Designing an antibody Fv against acetone carboxylase from Agrococcus casei

Target sequence: MTMLGFGSTPTYPQCSKTACREEAKWVVNWRNPKIHDADRIKQWAACDDHRDELYDFVAARDFPVSITPFGIEVSEI

Starting heavy chain (HC) and light chain (LC), each numbered sequentially: VH: QVQLKESGPGLVAPSQSLSITCTVSGFSITLGIVNWVRQPPEKGLEWLGMIGSSSRTYYNSALKSRLSITKDNSKSQVFLKMNSLQTDDTARYYCAMYILSINEEYWGQGTLVTVSA VL: NIMMTQSPSSLAVSAGEKVTMSCKSSQSLYNKFLEVDILAWYQQKPGQSPKLLIYWADVRDSGVPDRFTGSGSGTDFTLTINSVQTEDLAVYYCHQYLDERTFGGGTKLEIK

Folding the sequences together gives this model.
């Protein structure tokens, strides 16, 4: 667990975009049907600024994907 | 029964702007990703850009200063604008839509644009 | 930009023969987070729009006959047609969509 000091952990869920430290308000839910079963859902946390970019990255590369508000349980996509 | 059809000017003079409309029927463009691709006569394919379901746009970096992609969801239309045309912009221009929910990709027939003085 | 190189530029075979064609990328198309190679193959028959054949290097698109097989990984990819049919006359393009999308120069397949 990171404590206060060098490299402190934020007090809120953090956006998954490289180098972004903004609060995540969204989840980009996606899965890889080539190698995993449909119940293995991967989740990327996203702030308002990166939500659509992370969604488009996954969608444009053929992966099943959805966006939900942070904290919503997802069992399929 | 998803169909895409490009409609463009046919002939354009150098230095003018190109506007092409991609009209989509049989499916909502709010649920798809639309790419623009061109093909010069008897040559290969070049990606121009895309517009996501959220209307966020992405462009070929070599052409970005001359390109604009927009859409009108109520008309089921996606628009390509390209400025400062030169003769080497002569090509068949295609729109293509990927529909995530059914994992299907559809192409229009393309529209030929000739840039000539 | 990721450069895509296809070879040969053209070939001619008799119906029923097996053909292979090569696609090489200037950098790896494997994404470790997505865990696939982000490489596609397109078919363009004379006078027609491109049609997706293969995505993720080796997954056939819906309705594509199983004589079409994609293989390879990283920077080296192959499209194989096990028993060429007369309707397979086309130009075949490889396409990367890992980064800013680019196409290979194409391989033209002719049927003798």
């Amino acid at each position: 667990m990171t404590m206060l000091g060098f490299g402190s952990t934020p007090t809120y869920p953090q956006c998954s975009k490289t180098a972004c430290r903004e609060e995540a308000k969204w989840v980009v839910n996606w899965r890889n049907p080539k190698i995993h079963d449909a119940d293995r859902i991967k989740q990327w946390a996203a702030c308002d600024d990166h939500r659509d970019e992370l969604y488009d990255f996954v969608a444009a590369r053929d992966f099943p994907v959805s966006i939900t508000p942070f904290g919503i349980e997802v069992s399929e996509i | 029964q998803v169909q895409l059809k490009e409609s463009g000017p046919g002939l354009v003079a150098p230095s003018q702007s190109l506007s092409i409309t991609c009209t989509v029927s049989g499916f909502s463009i709010t649920l798809g990703i639309v790419n623009w691709v061109r093909q010069p006569p008897e040559k290969g394919l070049e990606w121009l850009g895309m517009i996501g379901s959220s209307s966020r746009t992405y462009y070929n970096s070599a052409l970005k200063s001359r390109l604009s992609i927009t859409k009108d969801n109520s008309k089921s239309q996606v628009f390509l604008k390209m400025n400062s045309l030169q003769t080497d912009d002569t090509a068949r221009y295609y729109c293509a839509m990927y529909i995530l929910s059914i994992n299907e990709e559809y192409w229009g027939q393309g529209t030929l644009v000739t840039v000539s003085a | 930009n990721i450069m895509m190189t296809q070879s040969p530029s053209s070939l001619a075979v008799s119906a029923g023969e097996k053909v292979t064609m090569s696609c090489k990328s200037s950098q790896s198309l494997y994404n470790k987070f997505l865990e696939v190679d982000i490489l596609a193959w397109y078919q363009q028959k004379p006078g027609q729009s491109p049609k997706l054949l293969i995505y993720w290097a080796d997954v056939r698109d819906s309705g594509v006959p199983d004589r079409f097989t994609g293989s390879g990984s990283g920077t080296d990819f192959t499209l194989t047609i096990n028993s060429v049919q007369t309707e397979d006359l086309a130009v075949y393009y490889c396409h990367q969509y890992l980064d800013e999308r680019t196409f290979g120069g194409g391989t033209k397949l002719e049927i003798k």

Every structure and outcome described here is a computational prediction, not a measurement.

Trial 1. Q: What do HC N103R in CDR-H3 and LC V36T in CDR-L1 do to the starting design?
A: The design ranks better and becomes the parent sequence, the best so far, on which further mutations are made. LC Val36 packs against target Lys34 and Phe63. Threonine, similar in shape but bearing a hydroxyl, keeps the Phe63 contact and trades Lys34 for a hydrogen bond to target Asn32. HC 103 makes no steady contact before or after, so the new bond is the likelier explanation, though neither mutation is tested alone.

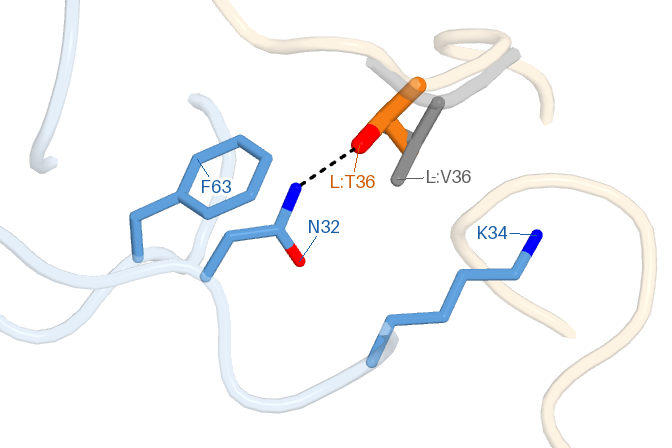
LC V36T beside target Asn32, Lys34 and Phe63, with the old side chain in gray, the new one in orange and target residues in blue. Only one of the repeated predictions is pictured each time, with dashes for its possible hydrogen bonds; the description keeps to bonds found in a majority of the models.

Trial 2. Q: How does the parent sequence respond to HC I33M, S54Y and R56P together with LC W56F?
A: It ranks far worse, and no reliable pose emerges. In the parent sequence, HC Ile33 rests on target Ala59 and Ala60, HC Ser54 meets target Asp52, and HC Arg56 forms a salt bridge with target Glu53. LC Trp56 packs against target Pro33, Lys34, Asp62 and Phe63 and donates a hydrogen bond to the target's Arg61 backbone. Proline cannot form that salt bridge, nor phenylalanine that hydrogen bond, but the cause remains uncertain.

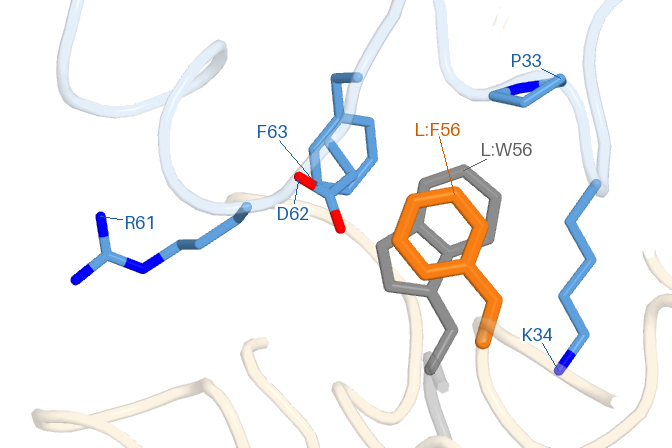
LC W56F with target Pro33, Lys34, Arg61, Asp62 and Phe63.

Trial 3. Q: What follows from HC I33V in CDR-H1 and LC F33D in CDR-L1?
A: The ranking is about the same, and the parent sequence stays. The shorter HC Val33 leaves target Ala60 and only grazes Ala59. LC Asp33 lies against target Trp44 as phenylalanine does, suggesting that this spot does not require an aromatic ring.

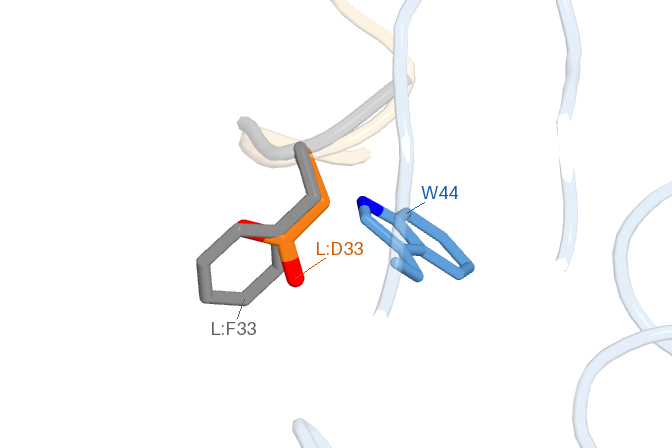
LC F33D next to target Trp44.

Trial 4. Q: What about HC I33T with HC R56K in CDR-H2?
A: The variant is expected to be a weaker binder. Polar HC Thr33 makes no steady contact where isoleucine covers target Ala59 and Ala60. HC Lys56 still touches target Glu53 but loses the salt bridge and the contact with target Asp52. A positive charge alone may not substitute for arginine's reach and broad guanidinium group, though either mutation could be responsible.

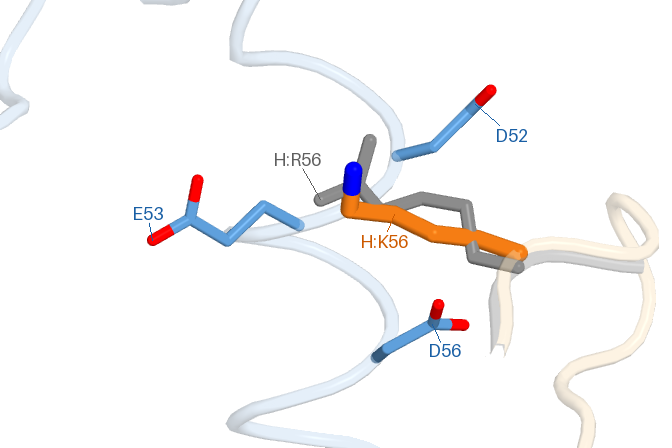
HC R56K with target Asp52, Glu53 and Asp56.

Trial 5. Q: What happens with LC E35L in CDR-L1 and LC Y97D in CDR-L3?
A: The modelled interaction gets much weaker. LC Leu35 keeps the packing on target Ile35 but cannot replace glutamate's salt bridge to target Lys42. LC Asp97 gains a salt bridge to target Arg61, yet gives up tyrosine's packing and hydrogen bond with target Asp62. Packing also slips at HC Arg56, HC Leu100 and LC Val59. The new charge pair apparently does not cover these losses.

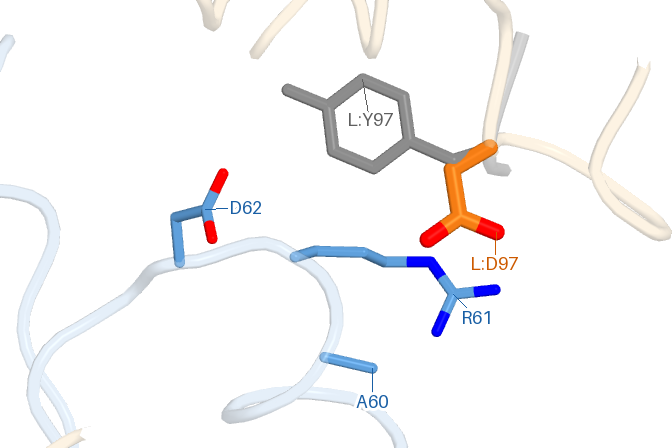
LC Y97D with target Ala60, Arg61 and Asp62.

Trial 6. Q: How do HC R56G and LC T36I fare?
A: They rank far worse. With no side chain, HC Gly56 abandons target Asp52 and Glu53 and merely brushes Asp56. LC Ile36 packs against target Lys34 and Phe63, as the original valine does, but lacks the hydroxyl that bonds to target Asn32. Both mutations remove a polar interaction, and both may contribute.

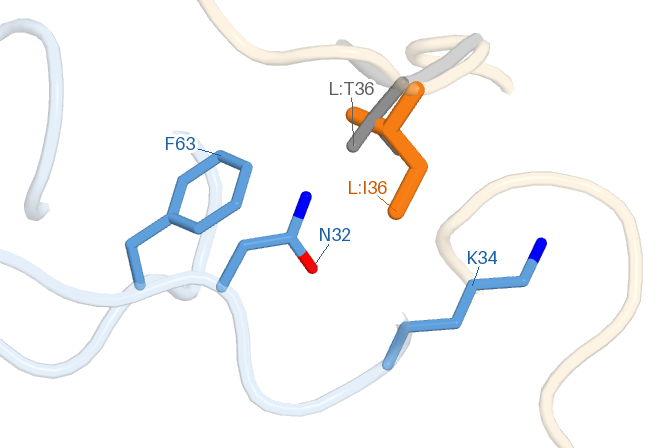
LC T36I with target Asn32, Lys34 and Phe63.

Trial 7. Q: What is the effect of HC S54Q, Y98H and L100F plus LC E35K?
A: This design is expected to be a much weaker binder. LC Lys35 loses the salt bridge to target Lys42, whose charge it now shares, and hardly reaches target Asn32 and Ile35. In CDR-H3, Phe100 packs on target Val65 instead of Ala59, and His98 replaces packing on target Asp62 with a hydrogen bond. HC Gln54 stays against target Asp52, and HC Arg103 gains contact with Asp62. The charge reversal is a plausible cause, but is not isolated.

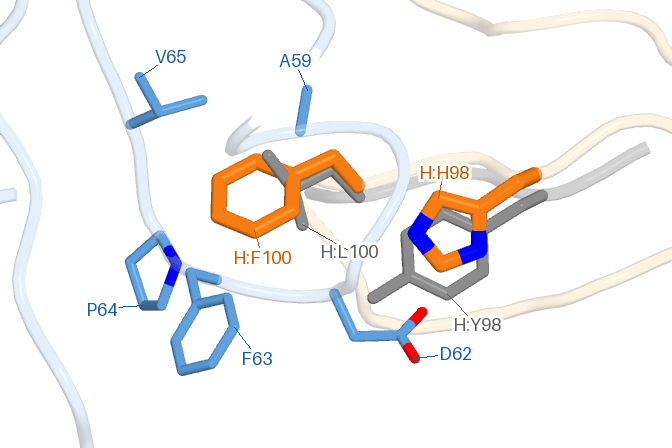
HC L100F and Y98H with target Ala59, Asp62, Phe63, Pro64 and Val65.

Trial 8. Q: What comes of pairing HC L100V with LC F33D?
A: The modelled interaction gets stronger, and both mutations enter the parent sequence. HC Val100 keeps leucine's contact with target Ala59, while LC Asp33 only skims target Trp30, Lys42 and Trp44. HC Arg103 settles against target Pro64, although HC Arg56 no longer packs on target Asp52, nor HC Tyr98 on target Asp62. Trial 3 includes F33D without a gain, which hints at L100V, but I33V could have masked a benefit there. The contacts offer no clear explanation.

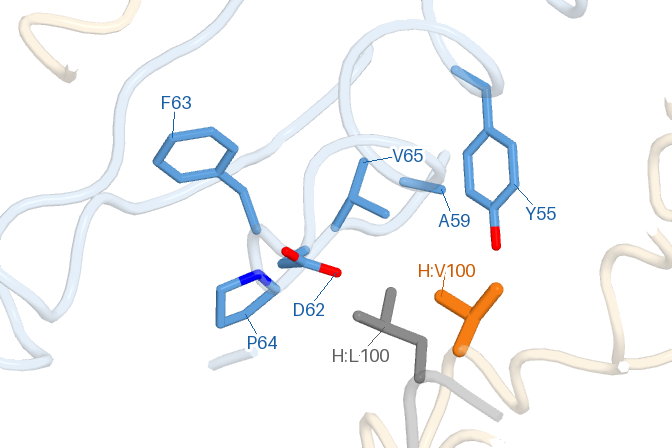
HC L100V with target Tyr55, Ala59, Asp62, Phe63, Pro64 and Val65.

Trial 9. Q: Where do LC I38T in CDR-L1 and LC Y97W leave the design?
A: It ranks far worse. LC Ile38 packs against target Arg61 and Phe63, whereas the smaller threonine scarcely meets Arg61. LC Trp97 keeps the packing and the backbone hydrogen bond to Arg61, but loses tyrosine's hydrogen bond to target Asp62. HC Tyr98 regains contact with Asp62 as LC Tyr55 loses it, and LC Thr36 lets go of target Asn32. A larger ring seems to be no substitute for a well-placed hydroxyl, though I38T may share the cost.

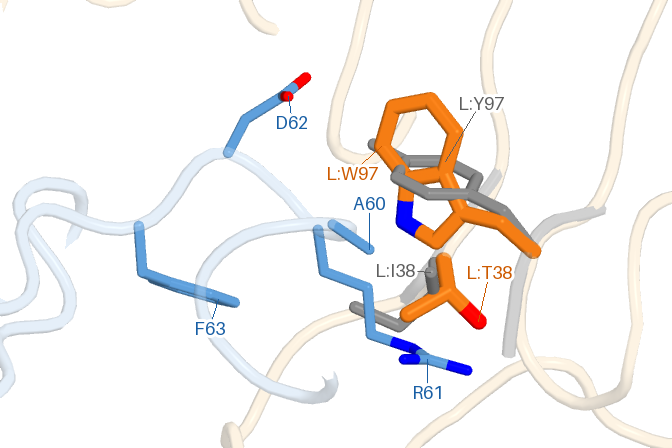
LC Y97W and I38T with target Ala60, Arg61, Asp62 and Phe63.

Trial 10. Q: What do HC V100I, E104K and E105Q in CDR-H3 do alongside LC L98Y in CDR-L3?
A: The result is expected to be a stronger binder and becomes the parent sequence. HC Ile100, one carbon larger than valine, keeps target Ala59 and also reaches target Tyr55. LC Tyr98 bonds to target Arg61 through its backbone, just as leucine does. HC 104 and 105 make no steady contact before or after, but their more positive charge may suit the nearby acidic target surface. The trial does not separate packing from charge.

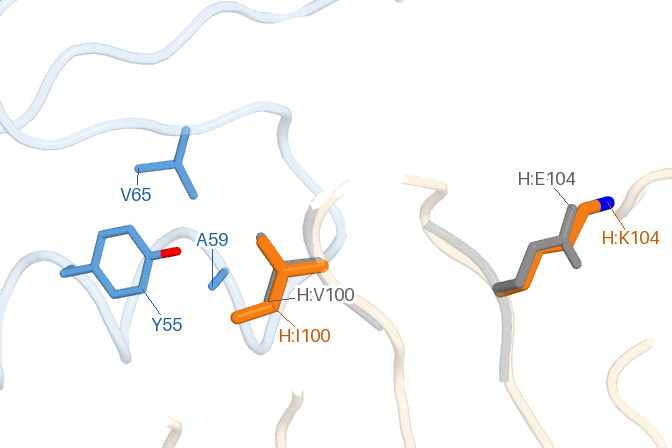
HC V100I and E104K with target Tyr55, Ala59 and Val65.

Trial 11. Q: How does the design take HC R56M with LC L34E, I38V and Y98R?
A: The modelled interaction becomes much weaker. LC Leu34 nestles among target Trp30, Trp44, Phe57, Arg61 and Phe63. Glutamate forms a salt bridge with Arg61 but loses Trp44 and Phe57, and its charge probably suits this aromatic pocket poorly. HC Met56 packs on target Asp52 and Glu53 without a salt bridge, LC Val38 loses target Phe63, and LC Arg98 keeps its backbone bond. LC Asp33 trades Trp44 for a backbone bond to target Lys42, while LC Thr36 loses its bond to target Asn32 and LC Tyr97 its bond to Arg61.

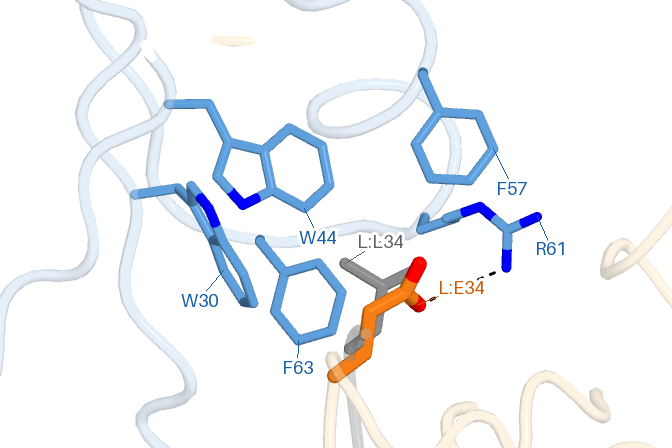
LC L34E with target Trp30, Trp44, Phe57, Arg61 and Phe63.

Trial 12. Q: What results from HC I33L with LC Y55S, Y97A and Y98W?
A: The variant ranks worse. HC Leu33 still covers target Ala59 and Ala60, and LC Trp98 retains the backbone bond to target Arg61. The likelier cost lies around target Asp62, which LC Ser55, in the framework, hardly touches. LC Ala97 loses its contacts there too, keeping only its backbone bond to Arg61. HC Tyr98 gains contacts with Ala59 and Asp62, but HC Arg103 loses its hydrogen bond to the Asp62 backbone, and LC Thr36 its bond to target Asn32.

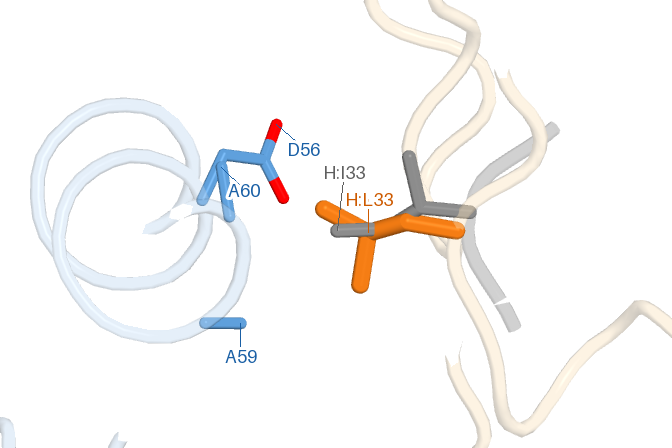
HC I33L with target Asp56, Ala59 and Ala60.

Trial 13. Q: What do LC L34P in CDR-L1 and LC W56Y in CDR-L2 do?
A: The design ranks far worse and cannot be placed on the target with confidence. LC Leu34 both fills the aromatic pocket and makes a backbone hydrogen bond to target Asn32; proline is shorter, constrains the loop and has no backbone NH. Tyrosine is unlikely to reproduce the fit of LC Trp56 or its bond to the target's Arg61 backbone. These explanations rest on the parent sequence's structure alone.

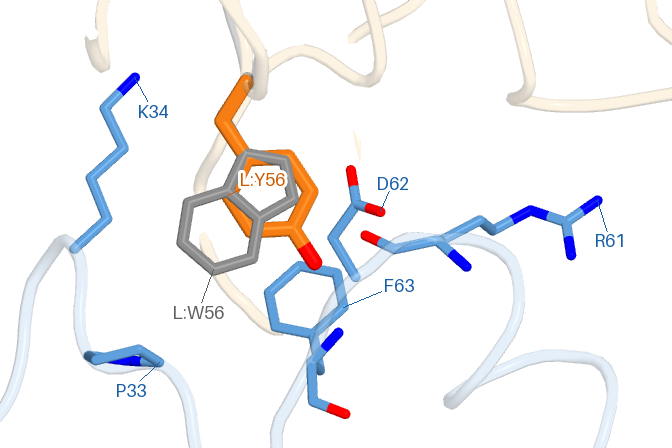
LC W56Y, with the variant laid onto the parent sequence's pose, beside target Pro33, Lys34, Arg61, Asp62 and Phe63.

Trial 14. Q: And HC S54D in CDR-H2 with LC Y98N?
A: The modelled interaction is essentially unchanged, so the parent sequence stays. HC Asp54 still packs on target Asp52, but brings its negative charge close to both Asp52 and target Asp56. HC Arg56 moves its salt bridge from target Glu53 to Asp56, perhaps easing the repulsion. LC Asn98 keeps the backbone bond to target Arg61, while HC Tyr98 gains a bond to the target's Asp62 backbone and LC Tyr55 loses contact with Asp62.

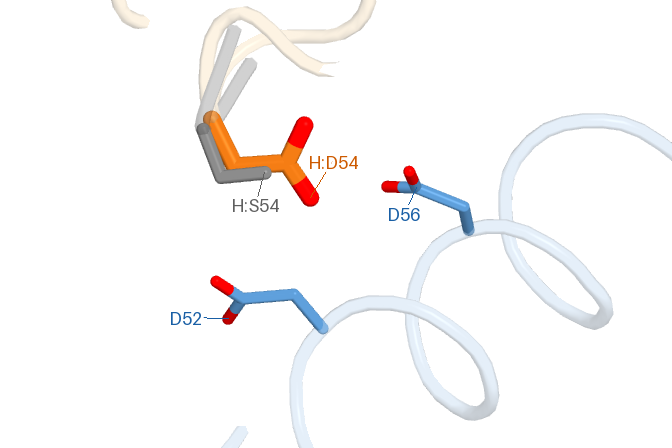
HC S54D with target Asp52 and Asp56.

Trial 15. Q: What is the outcome of HC S53W and R56H with LC T36V and Y55K?
A: The variant is expected to be a much weaker binder. Where HC Ser53 only grazes target Tyr55 and Asp56, tryptophan packs on target Arg51, Asp52, Tyr55 and Ile67 and makes a backbone bond to Asp56. HC Ser54 and Tyr98 also gain hydrogen bonds. However, HC His56 loses the salt bridge to target Glu53, LC Val36 loses the bond to target Asn32, and LC Lys55 scarcely reaches target Asp62. HC Ile33, HC Arg103 and LC Ile38 shed contacts as well. These losses appear to outweigh the added surface, leaving the value of S53W itself unknown.

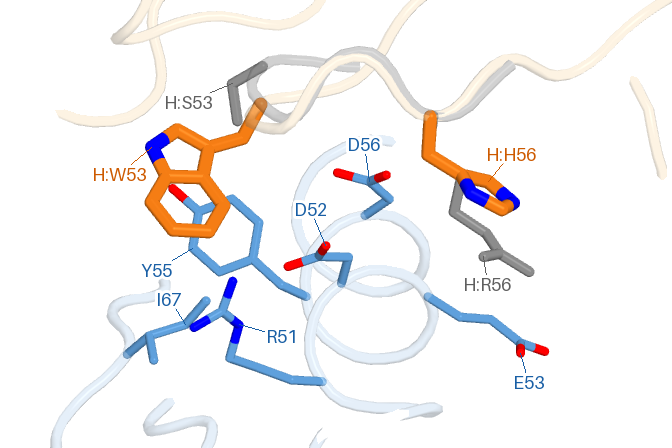
HC S53W and R56H with target Arg51, Asp52, Glu53, Tyr55, Asp56 and Ile67.

The best design overall comes from trial 10. It carries HC L100I, N103R, E104K and E105Q with LC F33D, V36T and L98Y, ranks far better than the start, and has a confidently predicted interface.

Final sequence: VH: QVQLKESGPGLVAPSQSLSITCTVSGFSITLGIVNWVRQPPEKGLEWLGMIGSSSRTYYNSALKSRLSITKDNSKSQVFLKMNSLQTDDTARYYCAMYIISIRKQYWGQGTLVTVSA VL: NIMMTQSPSSLAVSAGEKVTMSCKSSQSLYNKDLETDILAWYQQKPGQSPKLLIYWADVRDSGVPDRFTGSGSGTDFTLTINSVQTEDLAVYYCHQYYDERTFGGGTKLEIK

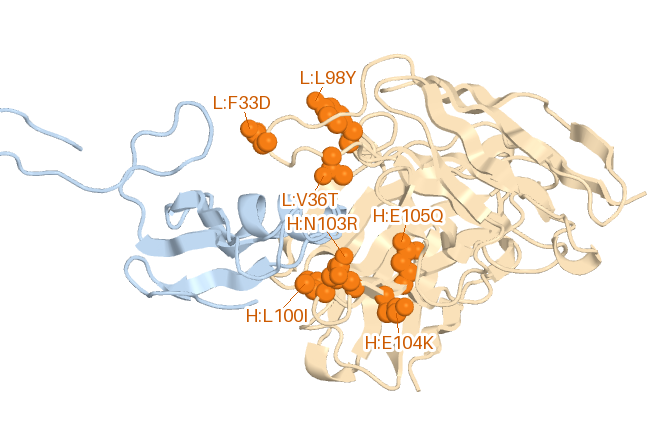
The final complex, with the target in pale blue, the binder in pale orange and side chains that differ from the start as orange spheres.

Q: What does this target want from a binder?
A: Most mutations are tested in groups, so these preferences are inferences. The predictions favor a light chain that surrounds target Arg61, Asp62 and Phe63: leucine at LC 34 in the aromatic pocket, isoleucine at LC 38, tryptophan at LC 56, and tyrosines at LC 55 and 97. They also favor threonine at LC 36 for target Asn32 and glutamate at LC 35 for target Lys42. LC 98 bonds through its backbone and appears tolerant of different side chains.

On the heavy chain, the predictions favor arginine at HC 56 against the target's acidic helix, and branched aliphatic residues at HC 33 and 100 over target Ala59, with isoleucine at HC 100 also reaching target Tyr55. Arginine at HC 103, beside target Asp62 and Pro64, and a less acidic CDR-H3 accompany the gains.

The predictions disfavor replacing HC Arg56 or LC Trp56, even with similar residues, putting glutamate or proline at LC 34, and losing the charge at LC 35 or the hydroxyls at LC 36 and 97. New salt bridges or bulkier side chains do not rescue designs that give up these contacts.